# Mutations in a minibinder against a bacterial RidA family protein

The target was a bacterial protein of the RidA family. Its site was a mostly helical surface with an adjoining loop, where exposed hydrophobic side chains lay beside charged ones.

Target sequence: MQLVLLSIETGRSLLVSGTTATHRETLIGGLIHITNALLIDKIEGAIQSLGGRIEDVVRTRIYIADPEIWEPVTRAHGQRFRHIRPTNTLVRAGLIGEGYLVEIEAEALALETPD

Starting minibinder, 85 residues: MLEVEVNGVEQTTTVLQDDDDLNIVRLDNGYLAAALIDDDLDIVHVRLAPDNPGGEGSARERATREDRTAVLTDPDGNRVTVRVV

Backbone model:
Amino acid sequence: MQLVLLSIETGRSLLVSGTTATHRETLIGGLIHITNALLIDKIEGAIQSLGGRIEDVVRTRIYIADPEIWEPVTRAHGQRFRHIRPTNTLVRAGLIGEGYLVEIEAEALALETPD
Amino acid sequence: MLEVEVNGVEQTTTVLQDDDDLNIVRLDNGYLAAALIDDDLDIVHVRLAPDNPGGEGSARERATREDRTAVLTDPDGNRVTVRVV
Repeated sequence: MQLVLLSIETGRSLLVSGTTATHRETLIGGLIHITNALLIDKIEGAIQSLGGRIEDVVRTRIYIADPEIWEPVTRAHGQRFRHIRPTNTLVRAGLIGEGYLVEIEAEALALETPD
Repeated sequence: MLEVEVNGVEQTTTVLQDDDDLNIVRLDNGYLAAALIDDDLDIVHVRLAPDNPGGEGSARERATREDRTAVLTDPDGNRVTVRVV
């Protein structure tokens, strides 16, 4: 998991990414969905560790190794982000590392909190 | 690897994924139990979801994080215990 914190005077830009290995001789929709739900839980945890909230997310990018998994991946994303409505990009990409099927990066913009 | 109990009764599971950090089993009742674990084999995140092709109806349960065990409530109100072994 990669974490980046950028601090600015009027707010903080929180950049996180995460991936999980889904070793896939069988692309089962339920398996892909629960794996992506957990991946988004991991992203939320990373944002929280940087002082943000998942509601602060303004952009997500989803990289998938296999276009056939697009539907369960986007469903997991939609279930978590439907009320937050970040901008989102979904692309097919070769992921580095054997067995990785999905990587998500997220950018959140956290408001400055007074002391 | 995960062991699962429902209302205190150990369940037969089918292992779908057993990696360094991501573990997923299927229960006989049609649910998937999935956990992210850390290097100490402690559960970091856990979910229950129905095993269906669309992945619809995923439920997130907040687990009590205590070593290698998490306790959740499924949508039917059953107490589900997930343990890393």

All structures and binding effects here were model predictions, and experiments might show otherwise. Target residues are marked as such, and all others belong to the binder.

The binder met the site with its β-strands. Leu16 and Ile24 lay against target Leu31, while Leu32, Ala34, Arg47 and Ala49 surrounded target Ile34. Arg47 and Arg60 formed salt bridges with target Asp41, and Gln17 reached the loop at target Thr22. Each mutant was made from, and compared with, the incumbent, meaning the best design up to that point.

1. In our computational screen, His45→Met was predicted to leave binding about unchanged. On strand 5, histidine had rested against target Asp41 and Lys42, and methionine kept only the aspartate contact. The Gly54 backbone gained a hydrogen bond to target Gln79. The imidazole ring appeared dispensable, and the starting design remained the incumbent.

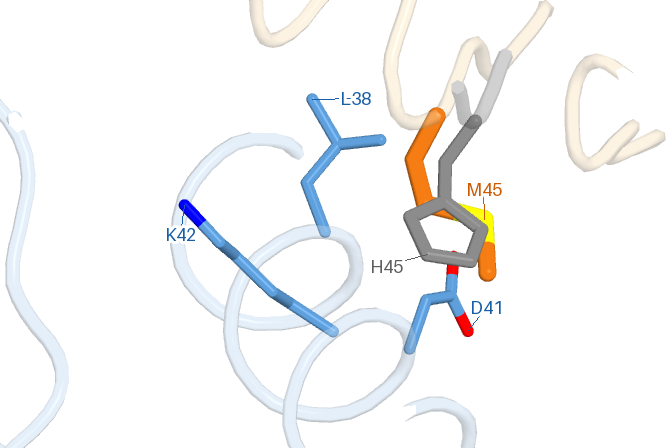
His45→Met is shown with the old side chain in gray, the new one in orange, and target Leu38, Asp41 and Lys42 in blue. Each close-up shows one of several predicted models, with close polar atoms joined by dashes; a bond that most other predictions lack is treated as absent in the text.

2. Arg47→His was predicted to render the binder less potent at binding the target. On strand 5, arginine had stretched along target Ile34, Ala37 and Leu38 to pair with target Asp41. The mutant could not be placed reliably, but a shorter, mostly neutral histidine would probably struggle to supply both the packing and the charge.

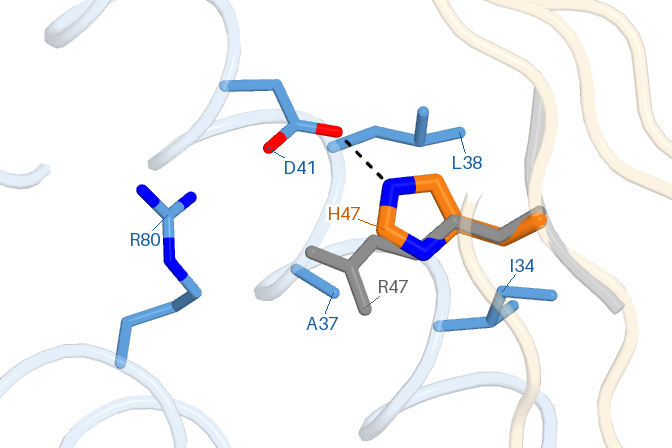
Arg47→His is shown with target Ile34, Ala37, Leu38, Asp41 and Arg80.

3. With Gln17→Leu, the complex was expected to be less stable. This strand 2 position traded its contact with target Thr22 for target His23 and Thr26, and Arg62 gained a salt bridge to target Glu44. The decline despite these gains suggested that an amide suited the polar loop better than a hydrocarbon.

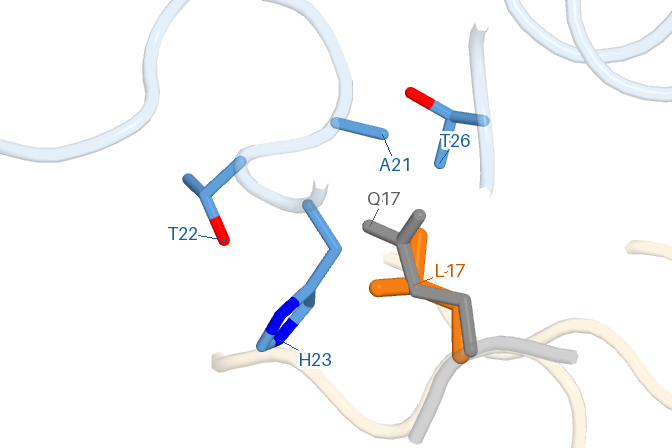
Gln17→Leu is shown with target Ala21, Thr22, His23 and Thr26.

4. In the Leu16→Val mutant, the binder's modelled hold on the target was about the same. The smaller side chain on strand 2 still met target Leu31, which Leu32 now touched too. Either aliphatic residue seemed adequate, and the incumbent stayed.

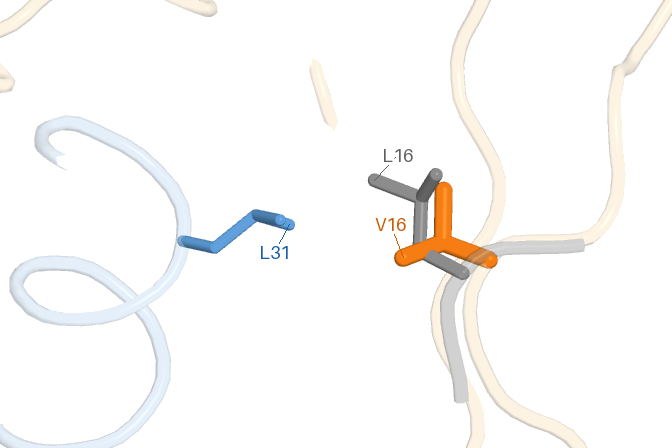
Leu16→Val is shown with target Leu31.

5. Asp19→Ser, Ala34→Ile and Gly55→Asn together left a far weaker predicted binder, with no dependable binding arrangement. Loop residues Asp19 and Gly55 had only grazed the target, whereas Ala34 on strand 4 sat directly against target Ile34. Crowding by the new isoleucine was plausible, although no mutant isolated it.

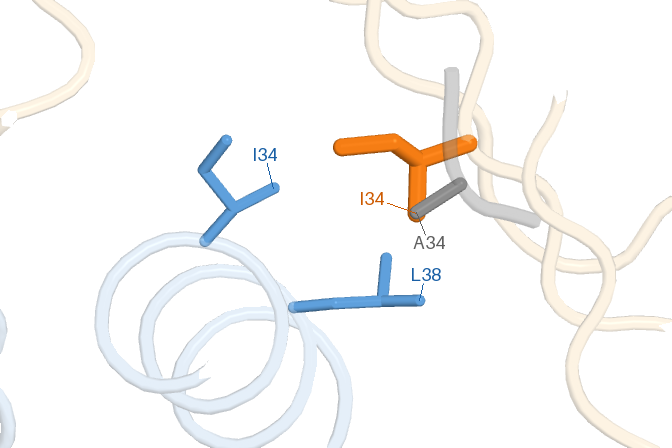
The binder's Ala34→Ile is shown with target Ile34 and Leu38.

6. Under Gly55→Glu, computed affinity hardly moved. The loop glycine had brushed target His33, Arg75 and Gln79, and glutamate found no lasting partner. Its charge probably faced solvent, and the mutation was not kept.

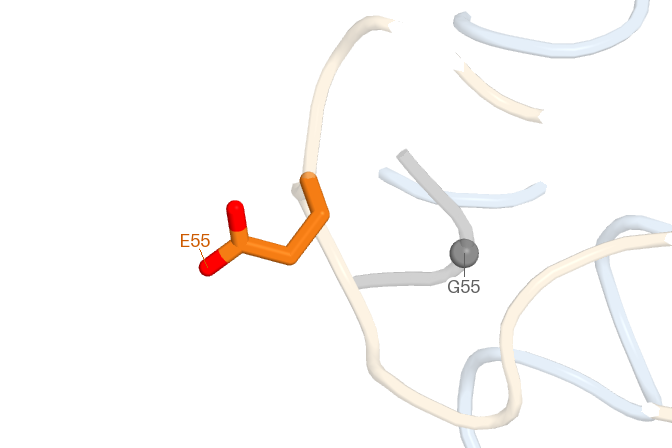
Gly55→Glu is shown with the old binder laid onto the new pose and no target residue near enough to draw.

7. The screen predicted that Gln17→Met, Leu32→Arg and Asp51→Gln would greatly weaken binding. Gln17 had contacted target Thr22, Leu32 on strand 4 had covered target Gly30 and Ile34, and loop residue Asp51 had skimmed target Ile28 and Gly30. No reliable complex emerged. Putting charge on the hydrophobic patch may have hurt, as may losing the amide at position 17.

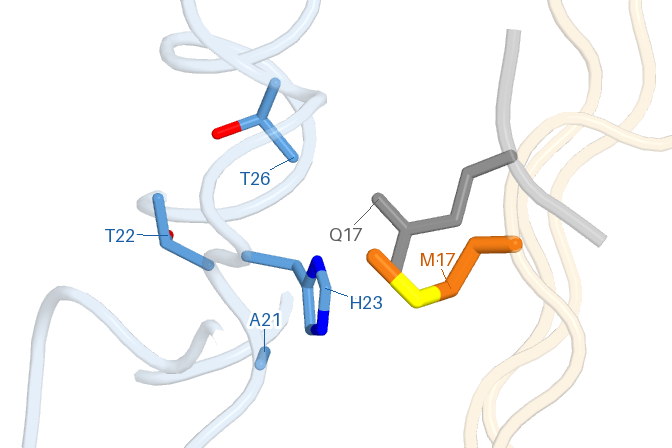
Gln17→Met is shown with target Ala21, Thr22, His23 and Thr26.

8. Ala35→Phe rendered the binder less potent at binding in the model. The strand 4 alanine had only just reached target Leu38, and the mutant's placement was uncertain. Since strand side chains alternate and positions 34 and 36 faced the target, the ring may have disturbed the binder's own core.

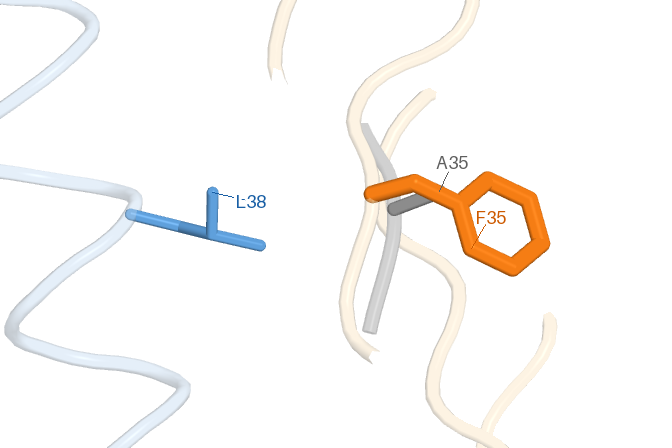
Ala35→Phe is shown with target Leu38.

9. With Glu5→Ser, Leu22→Ile and Ala34→Gly, the complex was predicted to be more stable, and this mutant became the incumbent. Position 22 on strand 3 moved from target Ala21 and Thr35 to the more hydrophobic target Leu38 and Leu39. Gly34 kept only faint contact with target Ile34, which Ile24 now reached, while position 5 on strand 1 stayed out of the interface. Gln17 gained a hydrogen bond to target Thr20 and Asp21 met target Lys42, although Leu36 left target Leu38. Repacking over the helix was a plausible cause, but no single mutation could be credited.

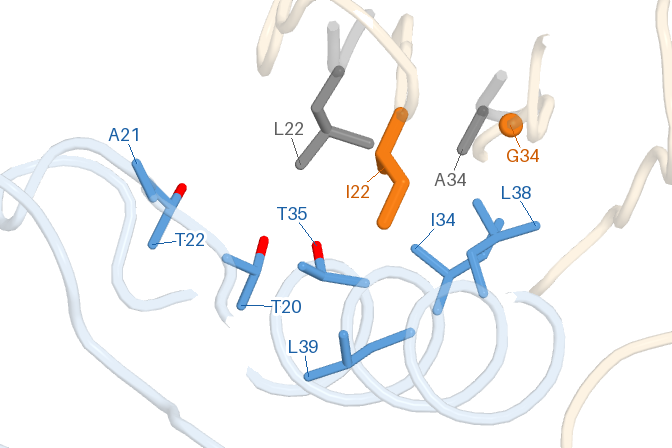
Leu22→Ile and Ala34→Gly are shown with target Ala21, Ile34, Thr35, Leu38 and Leu39.

10. In the Arg47→Met mutant, the predicted hold on the target was weaker. Methionine still lay against target Ile34 and Ala37 but lost target Leu38 and the salt bridge to target Asp41. Ile22, Ile24 and Ala49 also lost hydrophobic contacts, though Leu36 regained target Leu38. A long nonpolar chain apparently replaced only part of what arginine did.

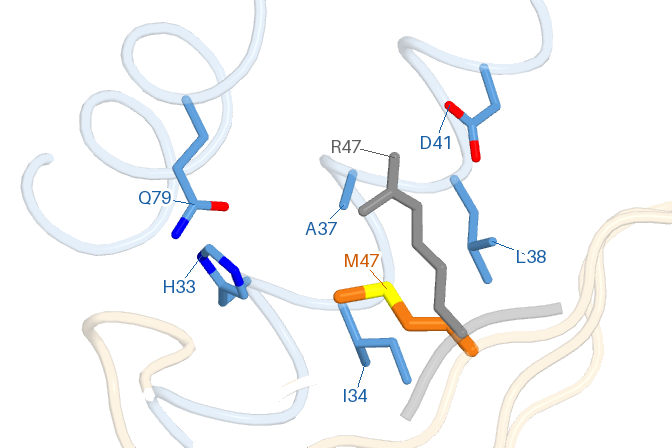
Arg47→Met is shown with target Ile34, Ala37, Leu38 and Asp41.

11. Gly54→Asn left an about equally good binder by prediction. Both residues made only glancing contact from their loop to target Arg75, so the added amide seemed to have little to do. The incumbent was retained.

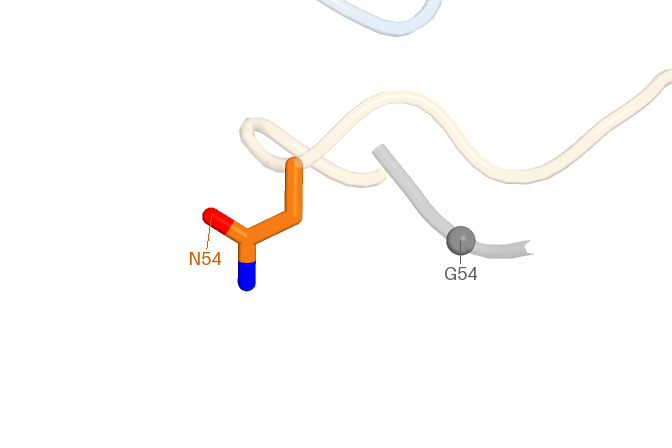
Gly54→Asn is shown with the old binder overlaid on the new pose and no target residue within drawing range.

12. Under Asp19→Glu, Leu36→Phe and Arg47→Ala, computed affinity moved sharply downward. Glu19 had no stable partner, while Phe36 on strand 4 added target Leu38 to its contacts with target Asp41 and Lys42. Ala47 still touched target Ile34 and Leu38 but could form no salt bridge. That loss fitted the earlier Arg47 mutants, yet Gln17, Asp21 and Ile22 also lost contacts, and the cost could not be apportioned.

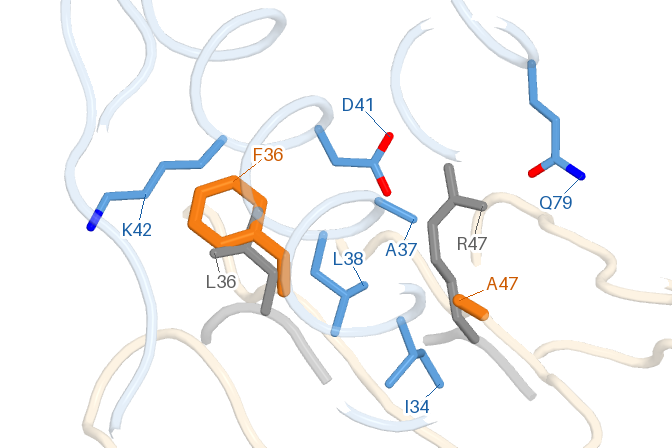
Arg47→Ala and Leu36→Phe are shown with target Ile34, Ala37, Leu38, Asp41 and Lys42.

13. In the screen, Arg26→Lys, Leu32→Asp and Arg47→Asp were predicted to weaken binding severely, and no trustworthy pose was found. Arg26 on strand 3 had scarcely reached target Ile28. Leu32, however, had covered target Gly30, Leu31 and Ile34, and Arg47 had paired with target Asp41. Carboxylates facing a hydrophobic patch and another acid were both likely liabilities.

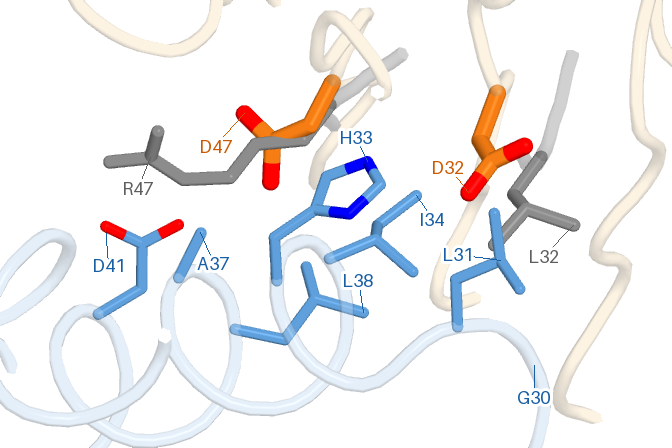
Arg47→Asp and Leu32→Asp are shown with target Gly30, Leu31, Ile34, Leu38 and Asp41.

14. Ala33→Gln, His45→Arg and Arg60→Glu were predicted to render the binder about as potent as the incumbent, which stayed. Position 33 on strand 4 lost a marginal contact with target Ile34. Position 60 on strand 6 gave up its salt bridges to target Asp41 and Glu44, while Arg45 took up the same partners. One change may have offset the other.

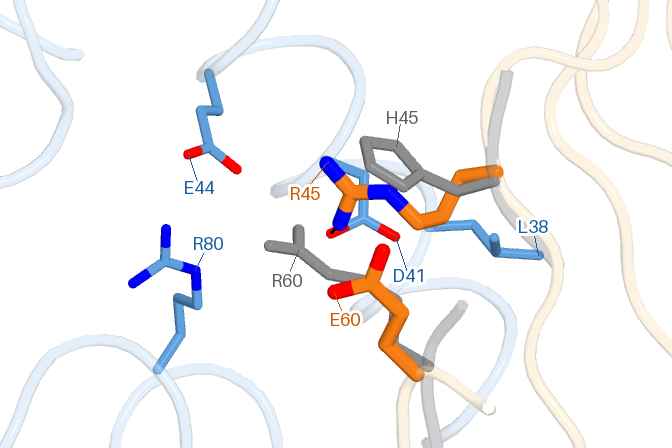
His45→Arg and Arg60→Glu are shown with target Leu38, Asp41, Glu44 and Arg80.

15. With Arg60→His, the complex was expected to be more stable, and this mutant became the incumbent. Arginine had bridged to target Asp41 and Glu44 but sat near the like charge of target Arg80. Histidine simply rested against target Asp41, and the pose shifted. Gln17 traded hydrogen bonds with target Thr20 and Ala21 for the backbone of target Thr22, and also met target Arg24. Asp19 settled against target Thr22 and paired with target Arg24, while Asp21 left target Lys42. Reduced repulsion, the new fit at the loop, or both may have outweighed the lost bridges.

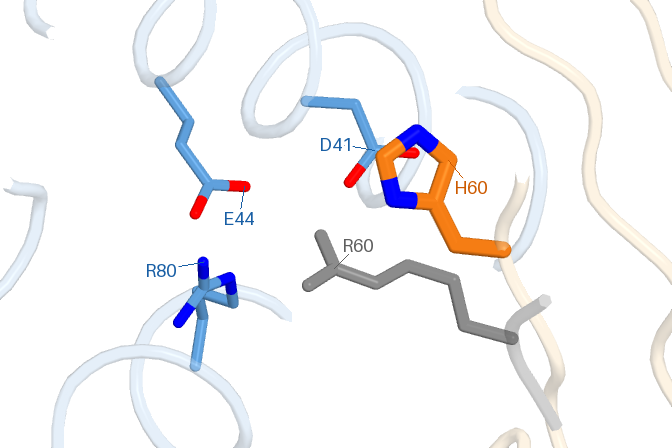
Arg60→His is shown with target Asp41, Glu44 and Arg80.

16. In the mutant carrying His45→Tyr, Val46→Ile and Gly55→Gln, the modelled hold was essentially unchanged. Tyrosine kept the contacts with target Asp41 and Lys42 and reached target Gly45, from which Leu41 moved to target Ser49. Position 46 on strand 5 still only grazed target Leu38, as position 55 did target Gln79. The extra bulk seemed merely tolerated and was not carried forward.

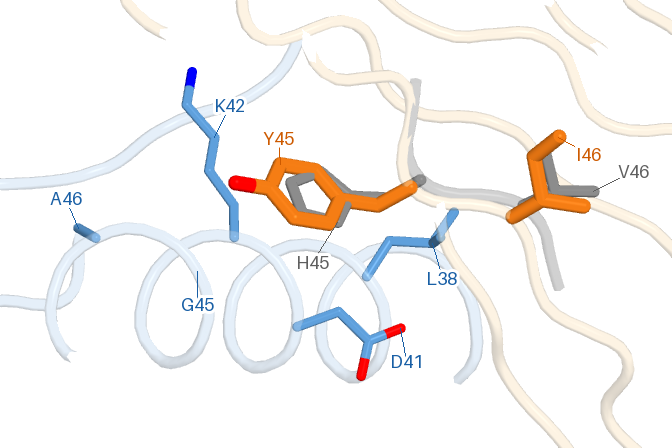
His45→Tyr and Val46→Ile are shown with target Leu38, Asp41, Lys42, Gly45 and Ala46.

17. Asp38→Tyr left a far weaker predicted binder. Either residue on strand 4 touched target Lys42, but tyrosine replaced a complementary charge with a bulky ring. Gln17 lost its contacts with target Thr22 and Arg24, and Asp19 lost its salt bridge. These indirect losses may have outweighed a new bridge from Asp21 to target Lys42 and extra packing by Ile24.

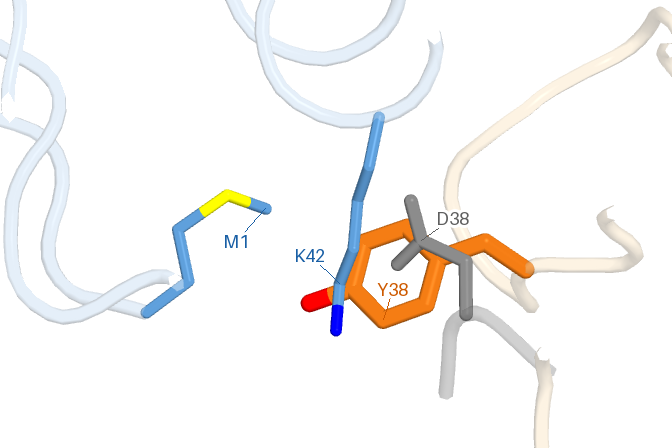
Asp38→Tyr is shown with target Met1 and Lys42.

18. Under Asp19→Glu, predicted affinity moved downward. Aspartate had touched target Thr22 and paired with target Arg24, whereas glutamate only skimmed target Ala21. The pose shifted, and Gln17 and Asp21 lost their hydrogen bonds to the backbone of target Thr22. With charge conserved, the added length seemed to spoil the fit.

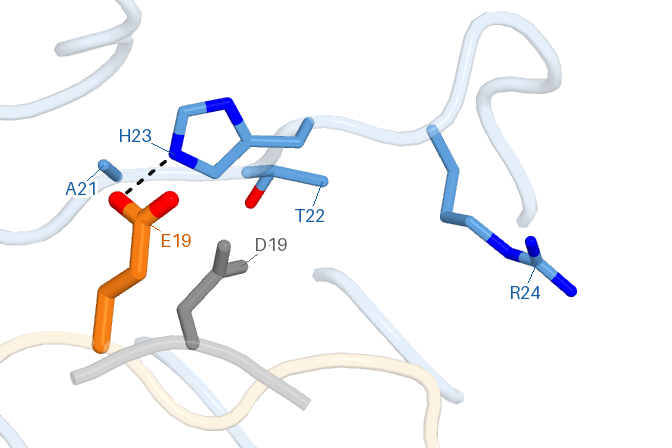
Asp19→Glu is shown with target Ala21, Thr22, His23 and Arg24.

19. The screen predicted that Ile22→Leu, His45→Tyr and Ala49→Glu would weaken binding. Leu22 kept target Thr35 but lost target Thr22 and Leu38. Tyr45 added a hydrogen bond to the backbone of target Asp41, and Glu49 on strand 5 bonded to target His33 while still touching target Ile34. Gln17 and Asp19 again lost contacts with the target loop. The new bonds apparently did not compensate, though the mutations' effects could not be separated.

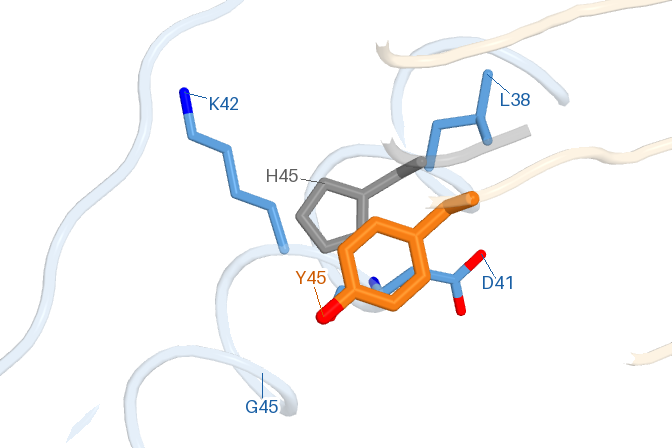
His45→Tyr is shown with target Leu38, Asp41, Lys42 and Gly45.

The best design overall was mutant 15, carrying Glu5→Ser, Leu22→Ile, Ala34→Gly and Arg60→His. It was predicted to bind far better than the starting design, with a confidently modelled interface.

Final sequence: MLEVSVNGVEQTTTVLQDDDDINIVRLDNGYLAGALIDDDLDIVHVRLAPDNPGGEGSAHERATREDRTAVLTDPDGNRVTVRVV

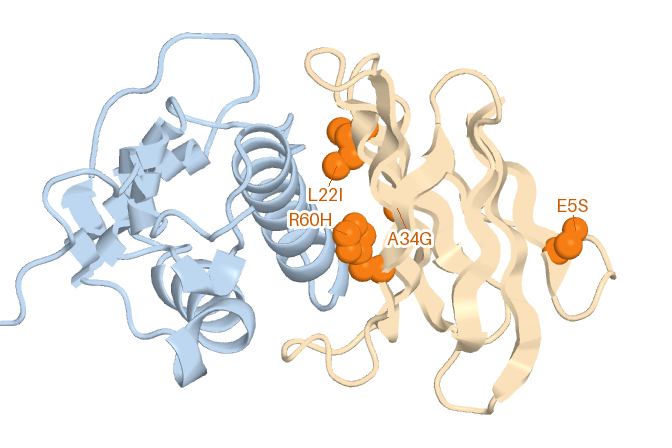
The final complex is shown with the target in pale blue, the binder in pale orange, and side chains that differ from the start as orange spheres.

The predictions favored a hydrophobic face over target Leu31, Ile34 and Leu38, supplied by Ile22, Ile24, Leu32, Leu36 and Ala49 around a small residue at position 34. They also favored arginine at position 47, which combined packing along the helix with a salt bridge to target Asp41. Every mutant that replaced it fared worse. At position 60, near target Arg80, histidine was preferred to arginine even at the cost of salt bridges.

At the loop containing target Thr22 and Arg24, the predictions favored polar side chains of suitable reach, supplied by Gln17, Asp19 and Asp21. Positions 16, 45, 54 and 55 tolerated substitution without clear gain. The changes to avoid were leucine at position 17, glutamate at 19 and large aromatic rings at 35 or 38. Charge at position 32 and bulk at 34 also looked unfavorable, though that evidence came only from combined mutations.